Target, a glutathione peroxidase from Rhodobacterales (possibly a single domain of it): MKQIALALALTLPATTLSADPMQFTALEGGPLNLRDYAGHVVVVVNTASFCAYTPQYQALQQLHDSDEGITVVGLPSDDFGGQEYGTEEEVAEFCEAMFGITFPMSDILHVRGTQAHEFFDWVGTQDVAGAQAQWNFHKWIIAPDGTLAGSLPTAITPESAEMRDMIARARTM

Starting binder, a 113-residue nanobody: DVQLQASGGGSVQAGGSLRLSCVASQNIDDSWVAGWYRQVPGSQRERVALIGLGRTDYAGSVEGRFTISRDNAKNSIYLQMNNLKPEDSAVYYCRAGYRGTYWGQGTQVTVSS

This is the structural model for those sequences.
Amino acid sequence: MKQIALALALTLPATTLSADPMQFTALEGGPLNLRDYAGHVVVVVNTASFCAYTPQYQALQQLHDSDEGITVVGLPSDDFGGQEYGTEEEVAEFCEAMFGITFPMSDILHVRGTQAHEFFDWVGTQDVAGAQAQWNFHKWIIAPDGTLAGSLPTAITPESAEMRDMIARARTM
Amino acid sequence: DVQLQASGGGSVQAGGSLRLSCVASQNIDDSWVAGWYRQVPGSQRERVALIGLGRTDYAGSVEGRFTISRDNAKNSIYLQMNNLKPEDSAVYYCRAGYRGTYWGQGTQVTVSS
């Protein structure tokens, strides 16, 4: 007599979570989640080390330092023009050495194409004009409630009236 | 596809000077981030100096003794090394970045006490 033990495999539903658009890896390693800055205006910028607009790093650091209610977050990438170092250690050393950057930065990521970080898909769903980056140093302004308040193209500098006005509007959200 | 040729290494007594040259195969201007790195056998390559984007930077161990400069007419980056110390002995590499990054061949610097 062979007992056929019918093993009832409980198939737990595979919860396929969409990748979290606010979850990044920090440049130094470990988590970097934009929700940790809730209550602040978060200025998100796709960055590069060898770009003509890279000097905007100085004004981004000044913006970050100027107001406890503002957090700047940098997202380094080589997707526009191949204008980044190949390693996170090199990016970190450059940013500290050349511009004294102390605001949070992610690891090197993709800002466009099929390997783009989910953040860049998320901004496209937010009904904000011009939310797709066309070059390095595009800015996304995230309101204290976590919504996308707006975006600003590369040429709009962090010290501009346009940036100030966008941040002021974002604070009310 | 930028080729970088580093030269000017050699042997010198402590307190002496050397000038390293790095010649690029095409024009490199201030929009390029160029620099010098050095490596002692068994150690990681370390940054010595950077130039570009209207800025210069120096490692603390060389600040005040080394000067980086660029001559756009000669497609060249230079490192003037003064008051050399035995600790400055290494293979020196130039690097330049714009669309991608490029390394030169090493040039040996040896500082005897």
């Amino acid at each position: 007599m062979k007992q056929i033990a019918l093993a009832l495999a409980l198939t737990l539903p595979a919860t396929t979570l969409s990748a979290d658009p606010m979850q990044f890896t920090a440049l130094e390693g470990g988590p970097l989640n934009l929700r940790d800055y809730a209550g602040h205006v978060v200025v998100v910028v796709n960055t590069a080390s060898f770009c003509a607009y890279t000097p905007q790093y100085q004004a981004l650091q000044q913006l970050h330092d100027s107001d406890e209610g503002i957090t700047v977050v940098g997202l380094p990438s080589d997707d526009f023009g191949g204008q980044e170092y190949g390693t996170e250690e090199e990016v970190a050393e450059f940013c500290e050495a050349m511009f004294g950057i102390t605001f949070p930065m992610s690891d090197i990521l993709h800002v466009r194409g099929t390997q783009a970080h989910e953040f860049f898909d998320w901004v496209g769903t937010q009904d904000v004009a011009g939310a797709q980056a066309q070059w390095n140093f595009h800015k996304w302004i995230i309101a204290p409630d976590g919504t996308l308040a707006g975006s600003l193209p590369t040429a709009i500098t962090p010290e501009s009236a346009e940036m100030r006005d966008m941040i002021a509007r974002a604070r009310t959200m | 596809d930028v080729q970088l040729q580093a030269s000017g290494g050699g042997s010198v007594q402590a307190g002496g000077s050397l000038r390293l040259s790095c010649v690029a195969s095409q024009n490199i201007d201030d929009s390029w981030v160029a620099g010098w790195y050095r490596q002692v056998p068994g150690s990681q390559r370390e940054r010595v100096a950077l130039i570009g984007l209207g800025r210069t930077d120096y490692a603390g161990s060389v600040e005040g003794r080394f000067t980086i400069s660029r001559d756009n007419a000669k497609n060249s980056i230079y490192l003037q090394m003064n008051n050399l110390k035995p600790e400055d002995s290494a293979v020196y590499y130039c690097r330049a970045g714009y669309r991608g990054t490029y390394w030169g061949q090493g040039t040996q610097v040896t500082v005897s006490s």

The site on the target has a helical part and a loop part. The helices present hydrophobic Phe94, Ala97, Met98 and Phe99, acidic Glu90, Glu93 and Glu96, and polar Thr54 and Gln58. The loops contribute the rings of Phe50 and Tyr85, along with Asp78 and exposed backbone. The nanobody meets this surface with its three complementarity-determining regions (CDRs) and part of its framework. Residues are numbered sequentially along each chain, not by an antibody scheme.

Every structure and outcome here comes from computational prediction of the interface, not from measurement. Each mutant is compared with the current lead, which is initially the starting binder.

The first mutant changes serine 31 to arginine in CDR1, and it underperforms in silico by a wide margin. Ser31 only grazes the target's Phe50, and the mutant cannot be placed on the target with confidence. A long, charged side chain may be hard to accommodate at this aromatic edge, though there are no reliable new contacts to confirm it.

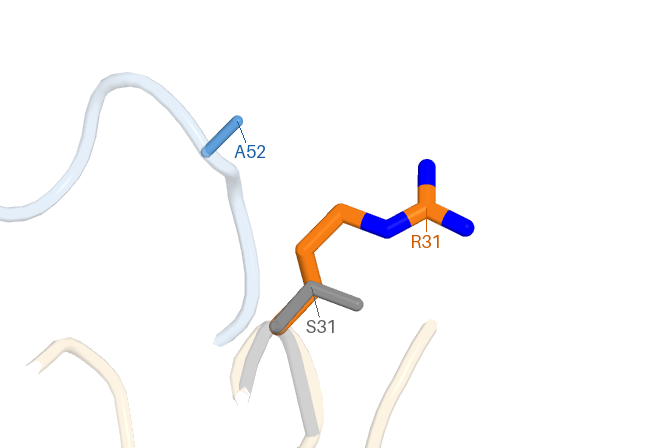
Serine 31 to arginine near target Ala52, with the mutant laid onto the earlier pose; the old side chain is gray, the new one orange and target residues blue. The close-ups each come from a single predicted structure, whose polar contacts are dashed; the text goes by what most predictions agree on, which may be fewer bonds.

Changing tyrosine 98 to asparagine in CDR3 is computed to be unfavorable. Tyr98 lightly brushes the target's Phe50 and the loop from Gly81 to Gln83, whereas the asparagine mutant has no dependable binding mode. Such faint contacts do not fully explain the loss, but a small amide may be a poor substitute for an aromatic ring.

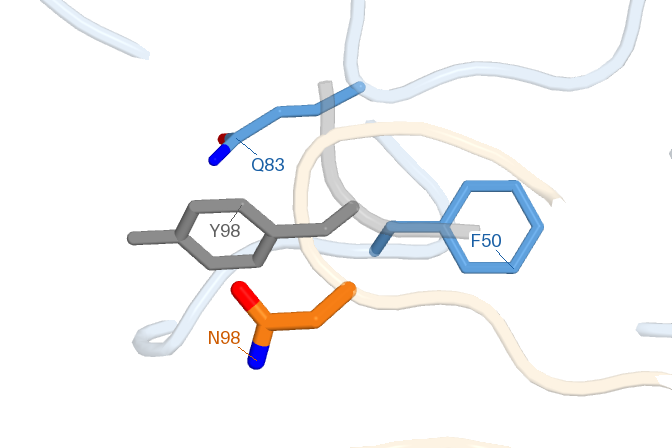
Tyrosine 98 to asparagine, with target Phe50 and Gln83.

The replacement of valine 33 to glutamate, in CDR1, is predicted to be very harmful. Val33 rests against the target's Phe50 and Phe94, and with glutamate the position of the nanobody becomes uncertain. Burying a carboxylate between nonpolar rings would strip away its water without supplying a partner, a likely cause of the loss.

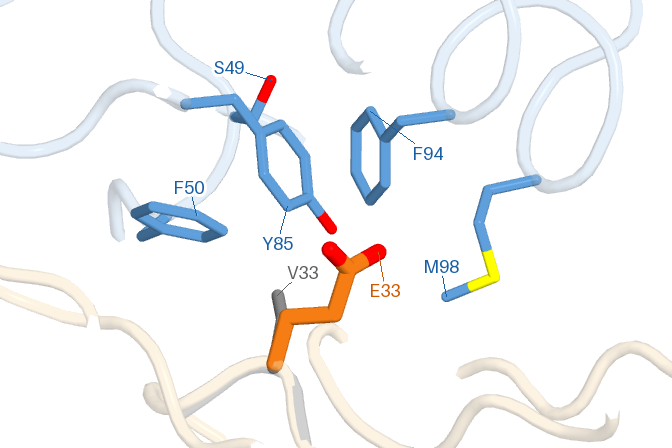
Valine 33 to glutamate, laid onto the earlier pose among target Phe50, Tyr85, Phe94 and Met98.

In CDR2, arginine 55 to methionine is computed to be strongly unfavorable. Arg55 lies along the target's Met98 and Phe99 and donates a hydrogen bond to its Gln58. Methionine has a similarly flexible stem but no hydrogen-bond donor in its side chain, and no convincing complex emerges. The arginine's polar tip appears to matter.

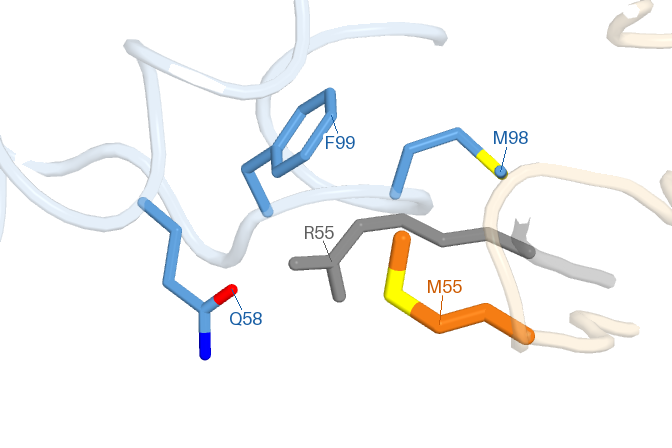
Arginine 55 to methionine, with target Gln58, Met98 and Phe99.

Also in CDR2, leucine 50 to glutamate falls far short of the current lead in silico. Leu50 makes a hydrophobic contact with the target's Met98, while the glutamate mutant yields no trustworthy pose. The new charge probably suits neither the methionine nor an already acidic helix.

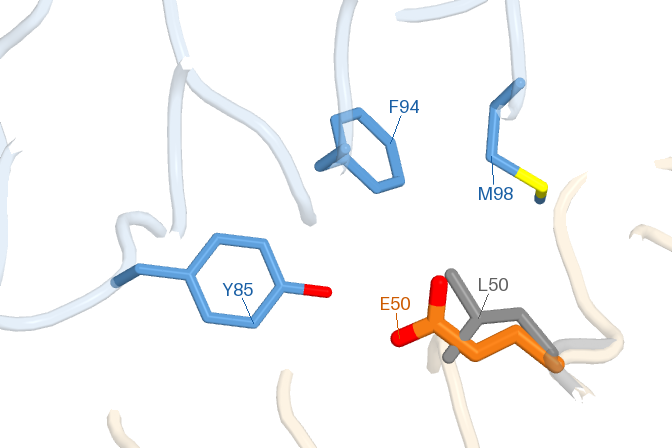
Leucine 50 to glutamate, laid onto the earlier pose beside target Tyr85, Phe94 and Met98.

Tyrosine 98 to alanine is predicted to be harmful. The ring that skims the target's Phe50 and the loop around Gly82 is cut back to a methyl group, and the docking becomes unreliable. Since alanine adds no polar group, the missing ring is a plausible cause, as with asparagine.

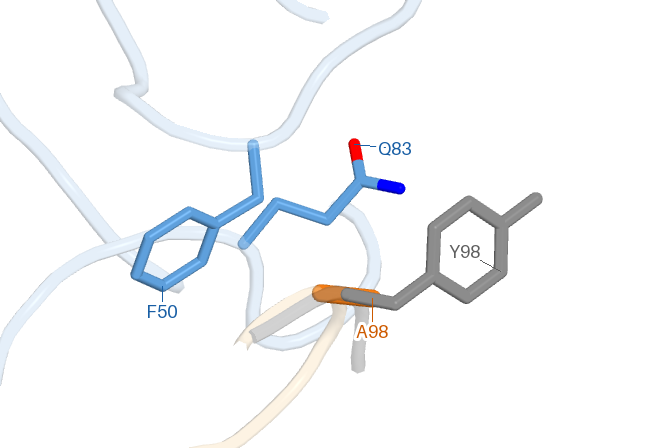
Tyrosine 98 to alanine, laid onto the earlier pose near target Phe50 and Gln83.

With arginine 55 to tryptophan, the mutant underperforms heavily in silico. Tryptophan offers ample nonpolar surface for the target's Met98 and Phe99, yet no well-defined complex results. Its rigid indole presumably cannot reach the target's Gln58 as the flexible arginine does.

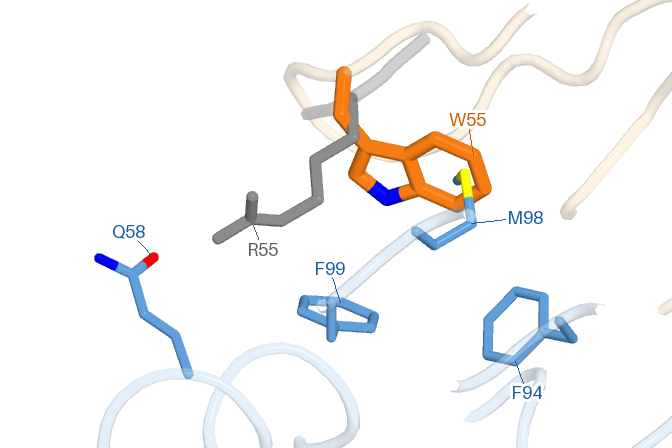
Arginine 55 to tryptophan, laid onto the earlier pose with target Gln58, Phe94, Met98 and Phe99.

Tyrosine 98 to glycine is computed to be highly unfavorable, more so than asparagine or alanine. No side chain remains to meet the target's Phe50, and the model gives no firm placement. Glycine also allows the backbone more freedom, so a looser CDR3 may add to the cost of losing the ring.

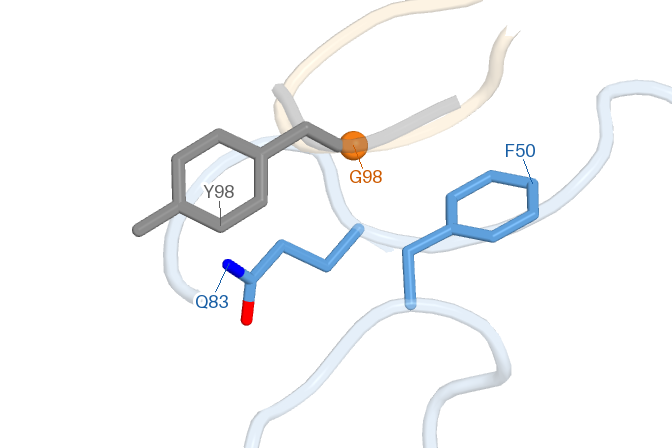
Tyrosine 98 to glycine, laid onto the earlier pose near target Phe50 and Gln83.

Further along CDR3, glycine 100 to leucine underperforms in silico. The backbone of Gly100 forms a hydrogen bond with the backbone of the target's Gly82, but the leucine mutant has no credible pose. Leucine may crowd this close approach or resist a loop shape that glycine adopts easily.

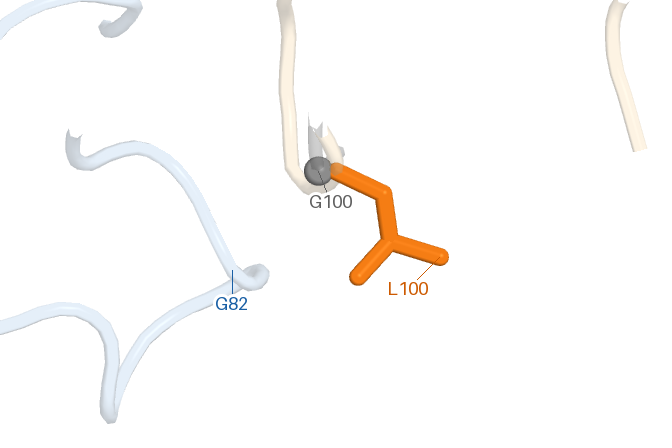
Glycine 100 to leucine, laid onto the earlier pose next to target Gly82.

Leucine 50 to serine is predicted to be severely harmful. Serine is too short and polar to cover the target's Met98 as leucine does, and the binding mode is again unresolved. Because uncharged serine fares as poorly as glutamate, lost hydrophobic packing is the simplest explanation for both.

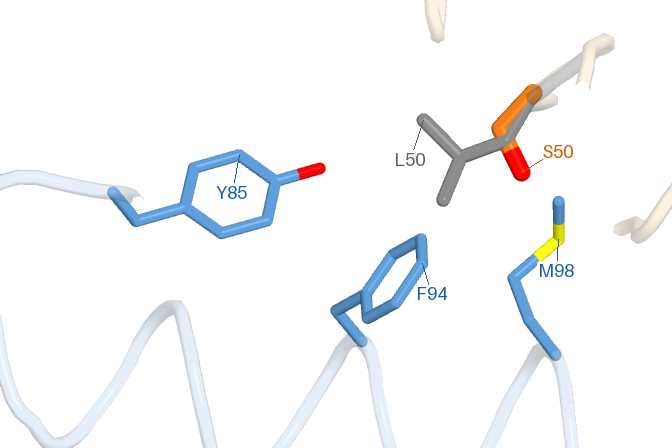
Leucine 50 to serine, laid onto the earlier pose beside target Tyr85, Phe94 and Met98.

Tyrosine 98 to serine is computed to be unfavorable. The light contacts with the target's Phe50 and Gly81 to Gln83 give way to an uncertain pose. Serine retains a hydroxyl but lacks the ring that holds it out, which again suggests that the ring is the useful part.

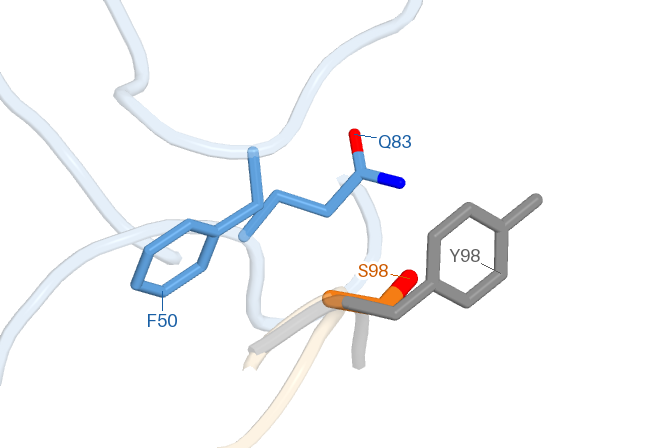
Tyrosine 98 to serine, laid onto the earlier pose near target Phe50 and Gln83.

Glycine 97 to alanine, in CDR3, outperforms the starting binder in silico and becomes the current lead. The glycine scarcely reaches the target's Phe50, whereas the alanine sits against its Tyr85, and the whole nanobody shifts. In the framework, Tyr37 now contacts and hydrogen-bonds to the target's Glu93, and Arg47 gains a salt bridge to the target's Glu96. In exchange, the binder's Val33, Leu53 and Arg95 lose their packing against the target's Phe50, Thr54 and Tyr85, respectively. The methyl group may stiffen CDR3 as well as add surface, and the gain could owe as much to the new pose as to the local contact.

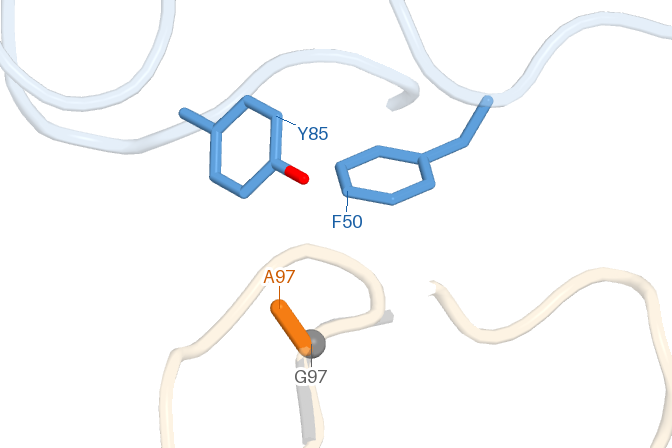
Glycine 97 to alanine, with the old binder laid onto the new pose beside target Phe50 and Tyr85.

On this background, valine 33 to leucine is predicted to be helpful, and it too is carried forward. After the shift, valine contacts only the target's Phe94, while the longer leucine reaches Tyr85 as well. The binder's Ser31 and Leu53 settle against the target's Phe50, and Ser31 gains a backbone hydrogen bond to the target's Tyr85. Some packing is lost: binder Tyr37 with target Glu93, binder Arg47 with target Ala97, and binder Ala97 with target Tyr85. Together with the glutamate result, this suggests an aromatic hollow that favors a nonpolar side chain large enough to span it.

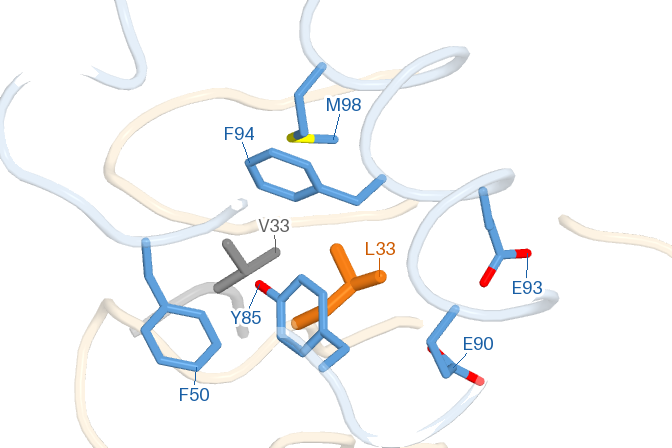
Valine 33 to leucine, surrounded by target Phe50, Tyr85, Glu90, Glu93, Phe94 and Met98.

Next, tyrosine 98 to histidine is computed to be favorable, and this mutant becomes the current lead. By now Tyr98 lies against the target's Phe50 and forms a backbone-to-backbone hydrogen bond with its Gly86. Histidine keeps both interactions, while the binder's Arg99 loses contact with the target's Gly82, so the contacts do not explain the gain. Unlike the other replacements here, histidine preserves an aromatic ring, although those were tested before the pose shifted.

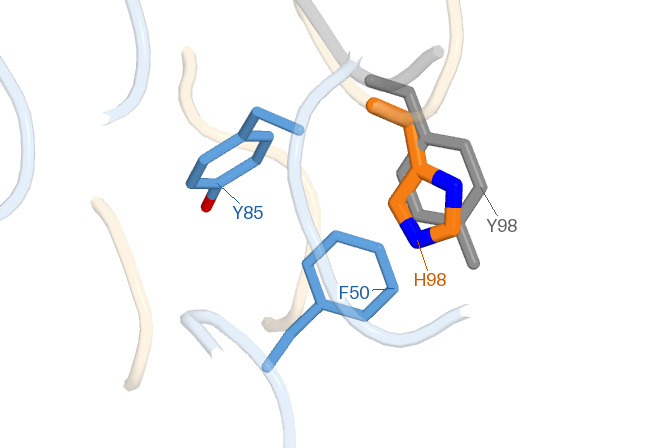
Tyrosine 98 to histidine, with target Phe50 and Tyr85.

Arginine 55 to tyrosine underperforms the current lead in silico by a large margin. Tyrosine still covers the target's Met98 and Phe99, but arginine's hydrogen bonds to Gln58 and to the backbone of Met98 disappear. The binder's Leu53 also loses contact with the target's Phe94. As with methionine and tryptophan, nonpolar surface seems unable to make up for the guanidinium group.

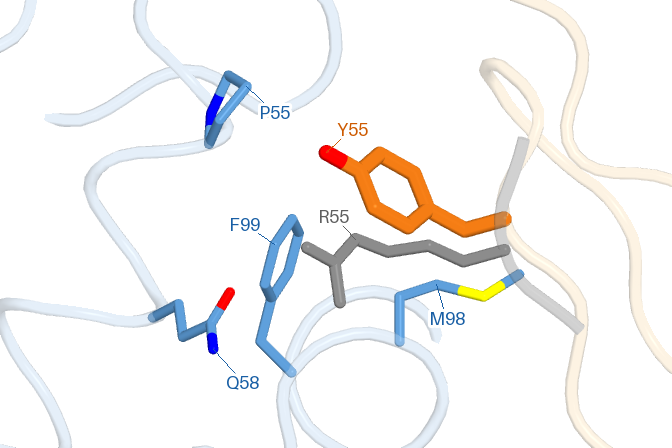
Arginine 55 to tyrosine, with target Pro55, Gln58, Met98 and Phe99.

The best design overall combines glycine 97 to alanine, valine 33 to leucine and tyrosine 98 to histidine. It far outperforms the starting binder in silico, although its modelled interface is only moderately confident.

Final sequence: DVQLQASGGGSVQAGGSLRLSCVASQNIDDSWLAGWYRQVPGSQRERVALIGLGRTDYAGSVEGRFTISRDNAKNSIYLQMNNLKPEDSAVYYCRAAHRGTYWGQGTQVTVSS

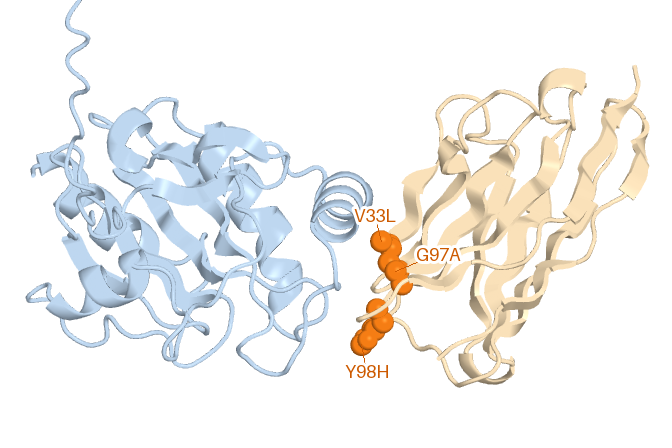
The whole final complex, with the target pale blue, the binder pale orange and the side chains that differ from the start as orange spheres.

For this target, the predictions favor close-fitting cover for the aromatic residues. On the binder, that means leucine at 33 to span the target's Tyr85 and Phe94, a ring at 98, preferably histidine, against its Phe50, and alanine rather than glycine at 97. Arginine is favored at binder position 55, where it combines packing on the target's Met98 and Phe99 with hydrogen bonds to Gln58 and the Met98 backbone.

The target's acidic residues take polar partners in the final model: Glu93 pairs with the binder's Tyr37, Arg47 and Arg95, Glu96 with Arg47, Asp78 with Arg99, and Glu90 with Thr101. These binder positions were never varied, so their individual value is untested. On evidence from the starting pose, Ser31, Leu50 and Gly100 of the binder are best retained. The predictions disfavor glutamate at binder positions 33 and 50, serine at 50, bulky replacements at 31 and 100, small nonaromatic residues at 98, and exchanging the arginine at 55 for a largely hydrophobic side chain.